Editing a minibinder against a putative sterol carrier protein

The target is a putative sterol carrier protein from Cytophagales, possibly a single domain of it.

Target sequence: MSLSTLTERMQTLVGDNSSLGATIKFVTDAGVVYVDATTTPPQVHNEDKEAECVVELSAEDAQKLLDGDLNPMSAFMMGKLKVKGNMGVAMKFMQIVS

Starting binder, the first template: SPEMVRAIRDEVEFYRLNFNWLQRQFRNNDLEVEEMLVIASNLKKPVEGLIEVAERERLIDPAIDELYRQAQELKREIEELQRKVEAKRN

This is the structural model for those sequences.
Amino acid sequence: MSLSTLTERMQTLVGDNSSLGATIKFVTDAGVVYVDATTTPPQVHNEDKEAECVVELSAEDAQKLLDGDLNPMSAFMMGKLKVKGNMGVAMKFMQIVS
Amino acid sequence: SPEMVRAIRDEVEFYRLNFNWLQRQFRNNDLEVEEMLVIASNLKKPVEGLIEVAERERLIDPAIDELYRQAQELKREIEELQRKVEAKRN
């Protein structure tokens, strides 16, 4: 899966919703998708900056998450994704994608 | 500190959310025994780490005492589920 496809899908998912109120980045084998939901509207880009929450997963699994084909809780418990940093941010994000 | 209390609370709630999902899969027979056991093990490991952190931090901030007990209870519930899943294996 291409980084640009993941970024577009993340932008669509987040839209104008800044309710996360935090920064979260997704580190994949295709690159980084960074979400800054501290701004209105949220900003999504590919710079590898520090974030309050870091989610590590494959680009394939990221695509499945965004397509609704992979449950984020299942992915975490199967070891398909790892969460670093602020767990509260991760929990809010999982609610957005489920 | 208030920040430490919140961080530990968020972790407890995060792991509880994941355990509730797994418990539903068990009740609904939605996952194979071996999948359930792998998932339960993968959830128990970070819960054990949280218990260690909470054990140290409760010495500094007694507000963490209840969260420490909640993490310990969650570990016991995961272990009980593991035993129930093991009992289904032929």

All structures and binding effects here are predicted by computer, not measured.

Due to Glu11Ala, in the binder's first helix, the predicted interaction is undermined. Neither the mutant nor the template docks convincingly, so no contact can explain the difference. Glu11 stays.

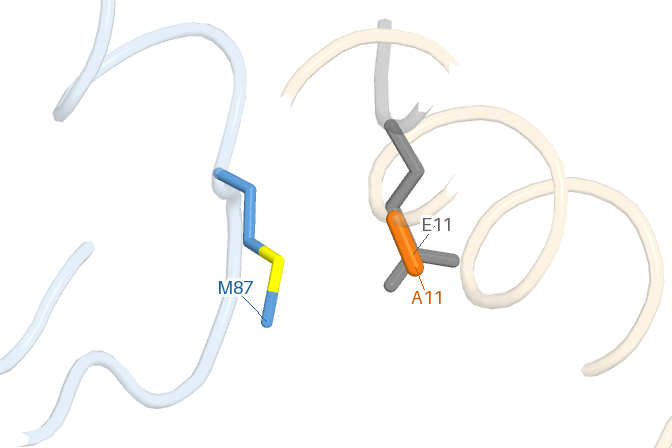
Glu11Ala near target Met87, with the old side chain gray, the new one orange and target residues blue. Each close-up shows one of several predicted models, with close polar atoms joined by dashes; only those that persist from model to model count as bonds in the text.

The binder bearing Ile39Tyr, in its second helix, outperforms the template in the prediction. Where the template has no reliable placement, Tyr39 lies against the target's Met77 and Met78 and hydrogen bonds to its Ser74. The longer side chain probably gives the binder a foothold on these methionines. This mutant becomes the template.

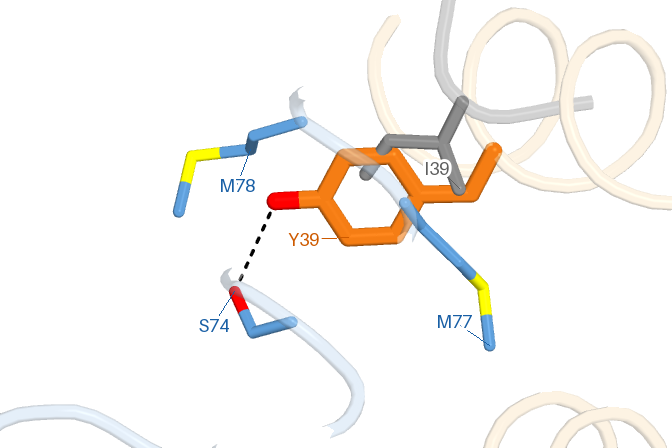
Ile39Tyr with target Ser74, Met77 and Met78.

The modeled complex suggests that Leu17Met, in the first helix, greatly tightens binding. Leu17 touches only the target's Met73, while Met17 also reaches its Met91, Met94 and Gln95. An unbranched, flexible chain seems able to extend across nonpolar surface that leucine leaves uncovered. The edit is carried forward.

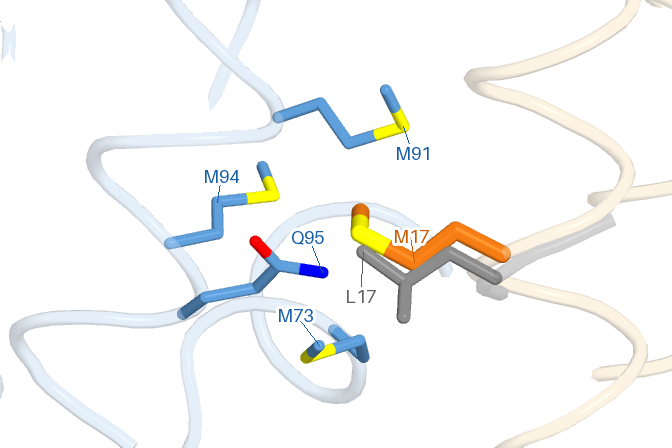
Leu17Met with target Met73, Met91, Met94 and Gln95.

The Glu11Ala mutant, made now on this template, is predicted to bind much less avidly. Glu11 rests on the target's Met87, which alanine only grazes, and binder Met17 also loses target Gln95. Although glutamate is charged, its carbon stem can cover a methionine, and that may be its contribution here. Glu11 is retained.

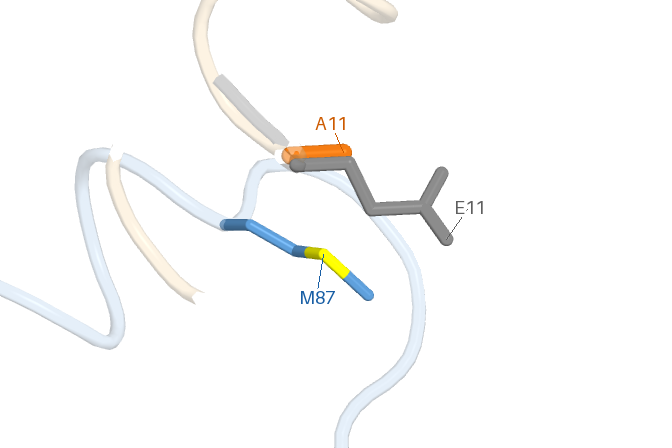
Glu11Ala with target Met87.

Taken alone, the Glu55Lys mutant may well bind as tightly as the template, by prediction. Neither side chain at this second-helix position makes lasting contact with the target, which is presumably why reversing the charge matters so little. The edit is not adopted.

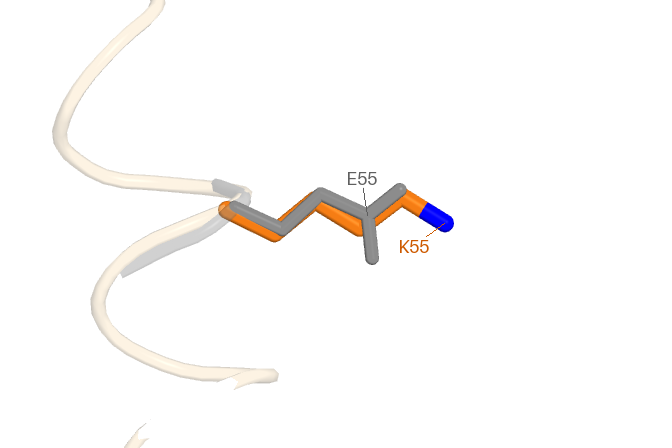
Glu55Lys, with no target residue near enough to draw.

Due to Trp21Asn, in the first helix, the modeled interaction is severely undermined. The tryptophan spreads over the target's Asn71, Met73, Ser74 and Met77, whereas asparagine keeps only Met73. Binder Phe14 and Met17 also lose target Ala90 and Gln95, respectively, and binder Tyr39 loses its hydrogen bond. The broad ring appears to steady the interface well beyond its own site. Trp21 stays.

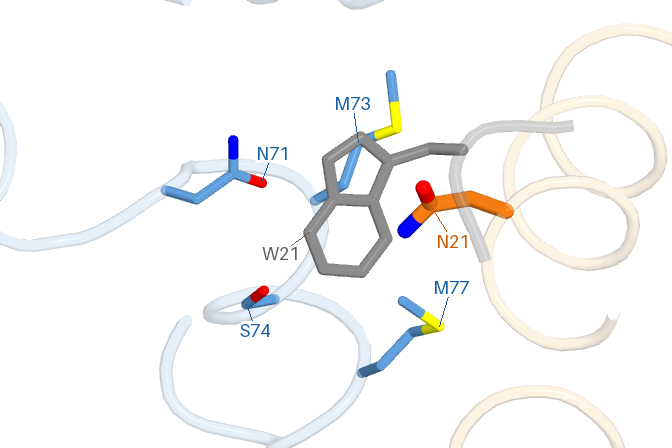
Trp21Asn with target Asn71, Met73, Ser74 and Met77.

The binder bearing Phe14Tyr, also in the first helix, is computed to underperform the template. Phe14 nestles among the target's Phe76, Met87, Ala90, Met91 and Met94. Tyrosine picks up target Val83 but gives up Ala90 and Met94. Binder Asn18 trades target Met73 for Met77, while binder Met17 and Leu43 lose target Gln95 and Met77, respectively. The added hydroxyl probably fits poorly in this nonpolar pocket and shifts the packing. Phe14 is kept.

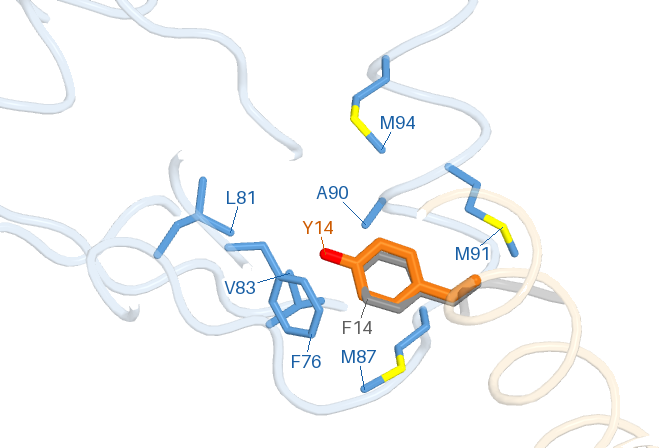
Phe14Tyr with target Phe76, Val83, Met87, Ala90, Met91 and Met94.

The modeled complex suggests that Leu22Trp, in the first helix, loosens binding. Either side chain leans on the target's Met77. Binder Asn18 and Val38 gain target Met77 and Met78, respectively, but binder Phe14 loses target Ala90. The bulkier ring may unsettle the fit, though these mixed changes give no clear explanation. The template is unchanged.

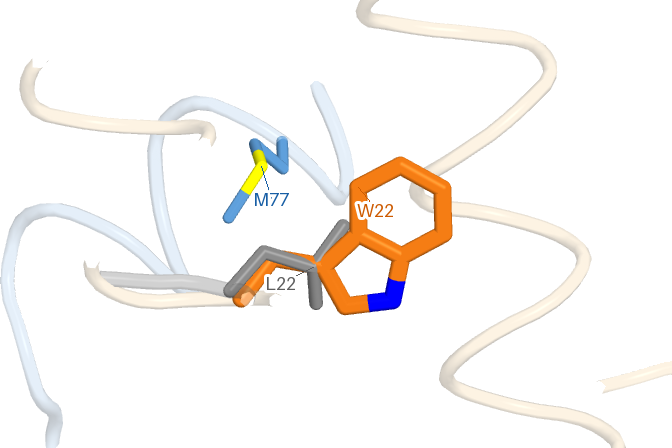
Leu22Trp with target Met77.

The Tyr15Met mutant is expected to bind about as well as the template. On the first helix, Tyr15 just brushes the target's Phe76 and Met87, while methionine settles against Phe76. The closer contact brings no evident gain, suggesting a peripheral position. Tyr15 remains.

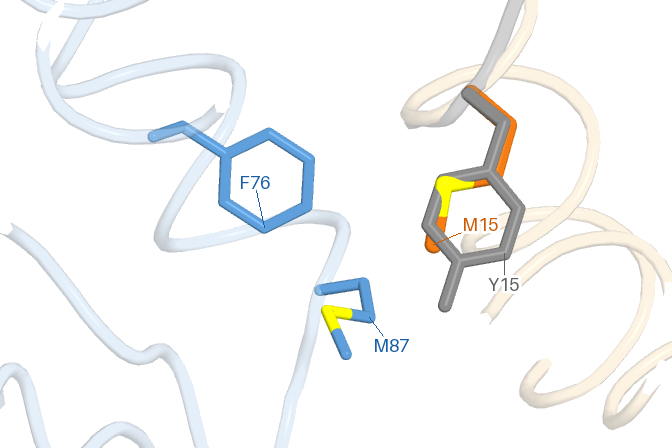
Tyr15Met with target Phe76 and Met87.

Taken alone, the Asp10Met mutant may well match the template in predicted affinity. Asp10, in the first helix, touches the target's Met87 and Gly88. Methionine keeps only Gly88, and binder Asn18 loses target Met73. A nonpolar chain apparently offers no net advantage here, and Asp10 stays.

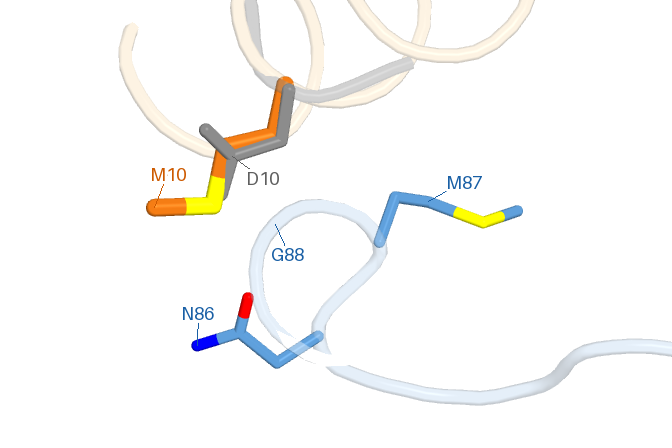
Asp10Met with target Asn86, Met87 and Gly88.

Due to Glu13Ala, in the first helix, the predicted interaction is reinforced. Both residues sit against the target's Met91, so the contacts alone do not account for the gain. One plausible reason is that a carboxylate no longer lies beside a nonpolar side chain. This mutant becomes the template.

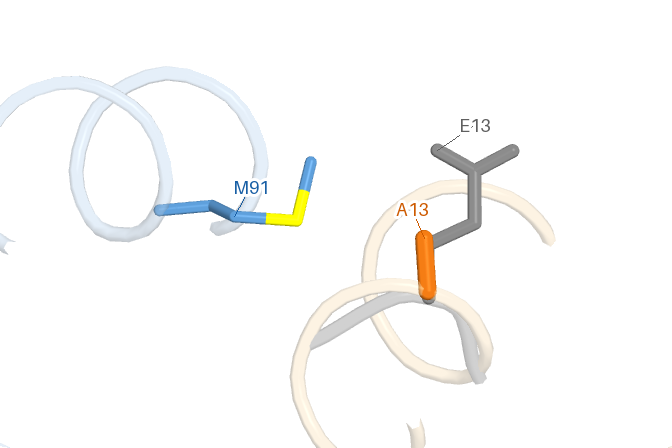
Glu13Ala with target Met91.

The binder bearing Met17Leu, a return to the starting residue, underperforms the template in the model. Leucine holds the target's Met73 and Met91 but no longer meets its Met94 and Gln95, which again suggests that reach matters. Met17 is retained.

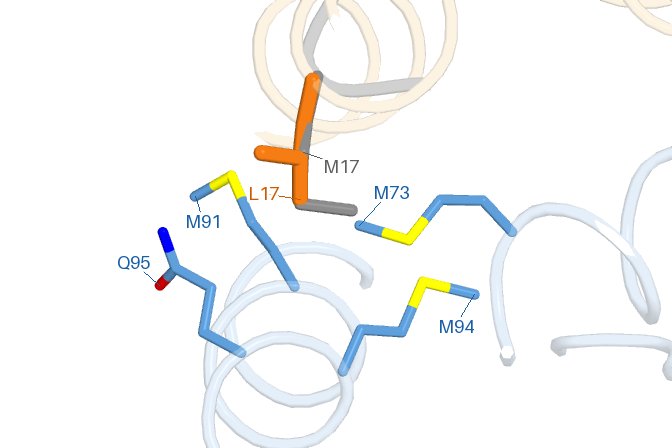
Met17Leu with target Met73, Met91, Met94 and Gln95.

The modeled complex suggests that Tyr39Met tightens binding. Methionine covers the target's Ser74, Met77 and Met78, as tyrosine does, but without the hydrogen bond to Ser74. Binder Asn18 and Val38 now meet target Met77 and Met78, respectively. The flexible chain may let both binder helices settle closer, and the hydrogen bond appears dispensable. The edit joins the template.

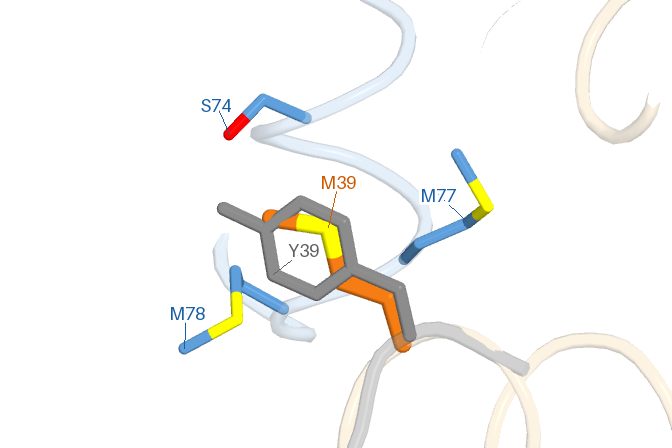
Tyr39Met with target Ser74, Met77 and Met78.

The Met17Tyr mutant is predicted to bind about as avidly as the template. Tyrosine spans the same target residues, Met73, Met91, Met94 and Gln95, so this position seems to need length rather than methionine in particular. With nothing gained, Met17 stays.

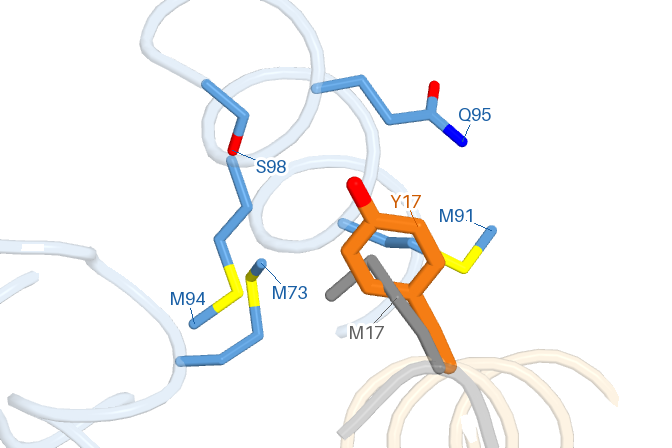
Met17Tyr with target Met73, Met91, Met94, Gln95 and Ser98.

Taken alone, the Phe14Leu mutant may well bind less tightly than the template, according to the model. Leucine keeps the target's Met87, Met91 and Met94 but loses its Phe76 and Ala90. Since tyrosine also fares worse, the pocket seems to favor a side chain that is both aromatic and wholly nonpolar. Phe14 remains.

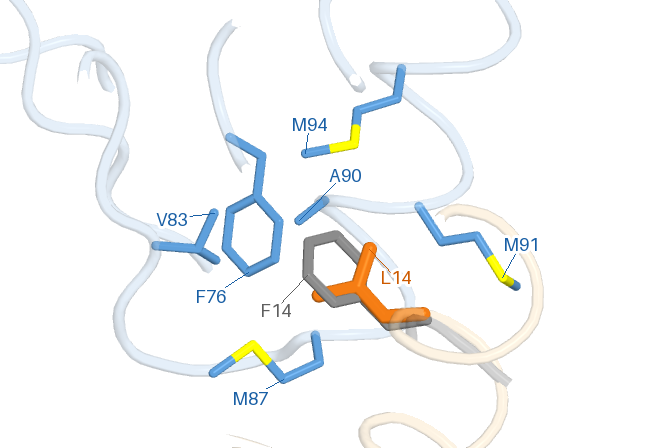
Phe14Leu with target Phe76, Val83, Met87, Ala90, Met91 and Met94.

Due to Met39Ser, the computed interaction is badly undermined. Serine touches only the target's Met77, leaving its Ser74 and Met78 behind, and binder Asn18 also comes away from target Met77. A short, polar side chain probably cannot cover the surface that methionine or tyrosine does. Met39 is kept.

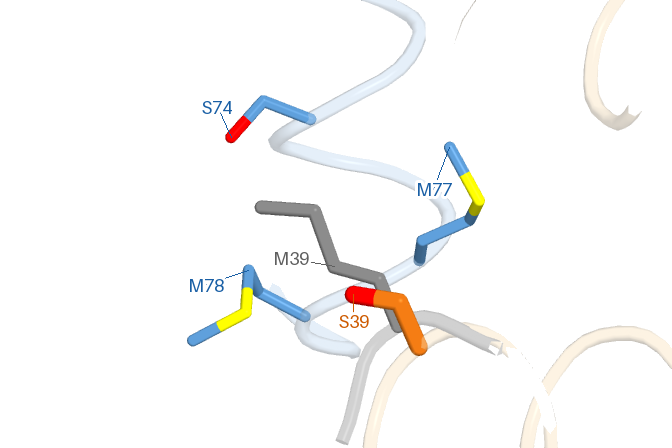
Met39Ser with target Ser74, Met77 and Met78.

The binder bearing Ala13Met is predicted to perform like the template. Methionine, like alanine, contacts just the target's Met91. That a long and a short nonpolar residue do equally well supports the idea that glutamate's charge, rather than its size, is the liability here. Ala13 stays.

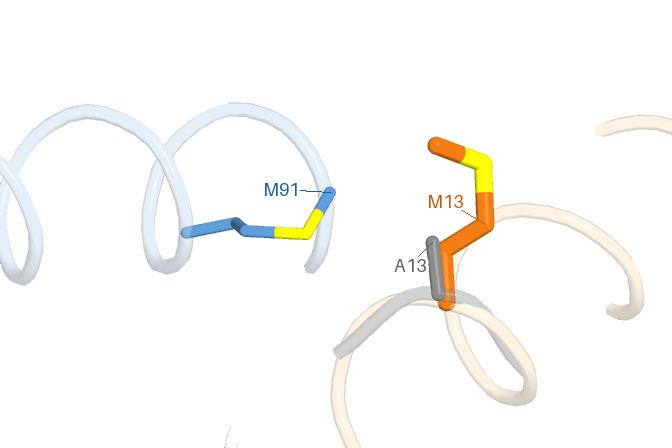
Ala13Met with target Met91.

The modeled complex suggests that Leu22Gly loosens binding. Leucine's contact with the target's Met77 all but vanishes, and glycine may also weaken the binder's helix. As tryptophan does worse too, a medium-sized nonpolar residue looks like the best fit. Leu22 is retained.

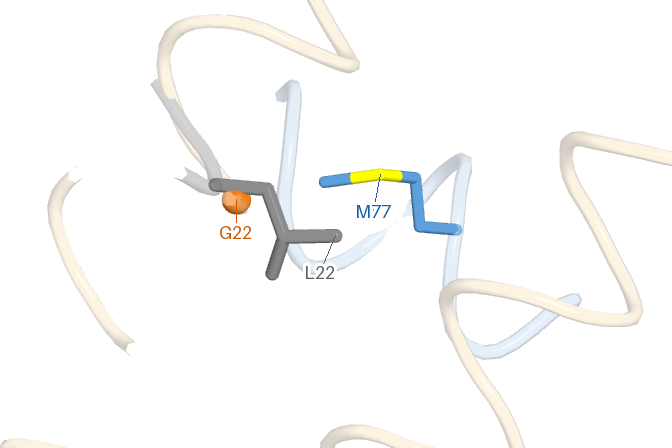
Leu22Gly with target Met77.

The best design overall is Glu13Ala/Leu17Met/Ile39Met. It is predicted to bind far better than the starting binder, and its interface is modeled with confidence.

Final sequence: SPEMVRAIRDEVAFYRMNFNWLQRQFRNNDLEVEEMLVMASNLKKPVEGLIEVAERERLIDPAIDELYRQAQELKREIEELQRKVEAKRN

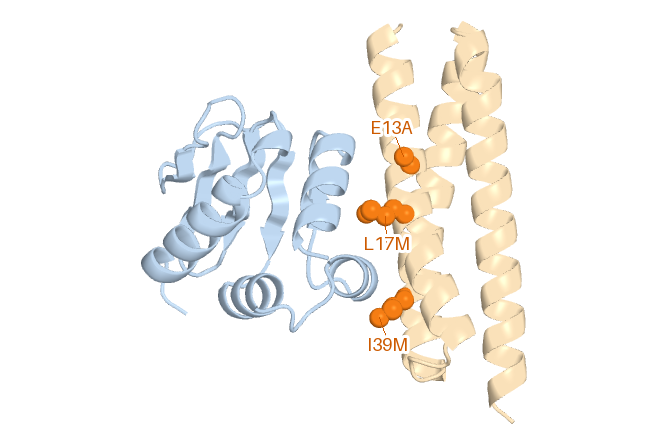
The whole final complex, with the target pale blue, the binder pale orange and the side chains that differ from the start as orange spheres.

On this largely helical, methionine-rich face of the target, the predictions favor broad nonpolar packing. The binder's first helix supplies most of it. Position 14 prefers phenylalanine for the pocket formed by target Phe76, Met87, Ala90, Met91 and Met94. Position 17 needs a long side chain, methionine or tyrosine, to stretch from target Met73 to Met94 and Gln95. Position 21 favors tryptophan's large ring, which lies over target Met73, Ser74 and Met77 and, in the final model, hydrogen bonds to target Asn71. Around these, binder Glu11 covers target Met87, an uncharged alanine or methionine at 13 suits target Met91, and binder Leu22 fits against target Met77.

On the second helix, the predictions favor a long, flexible, nonpolar side chain at 39, across target Ser74, Met77 and Met78. Binder Val38 and Leu43 add packing there and binder Asn42 hydrogen bonds to the backbone of target Met77, though these positions are untested.

The models argue against small residues at binder positions 11, 21, 22 and 39, leucine at 14 or 17, a ring hydroxyl at 14, glutamate at 13 and tryptophan's bulk at 22. The edits tried at 10, 15 and 55 make little predicted difference.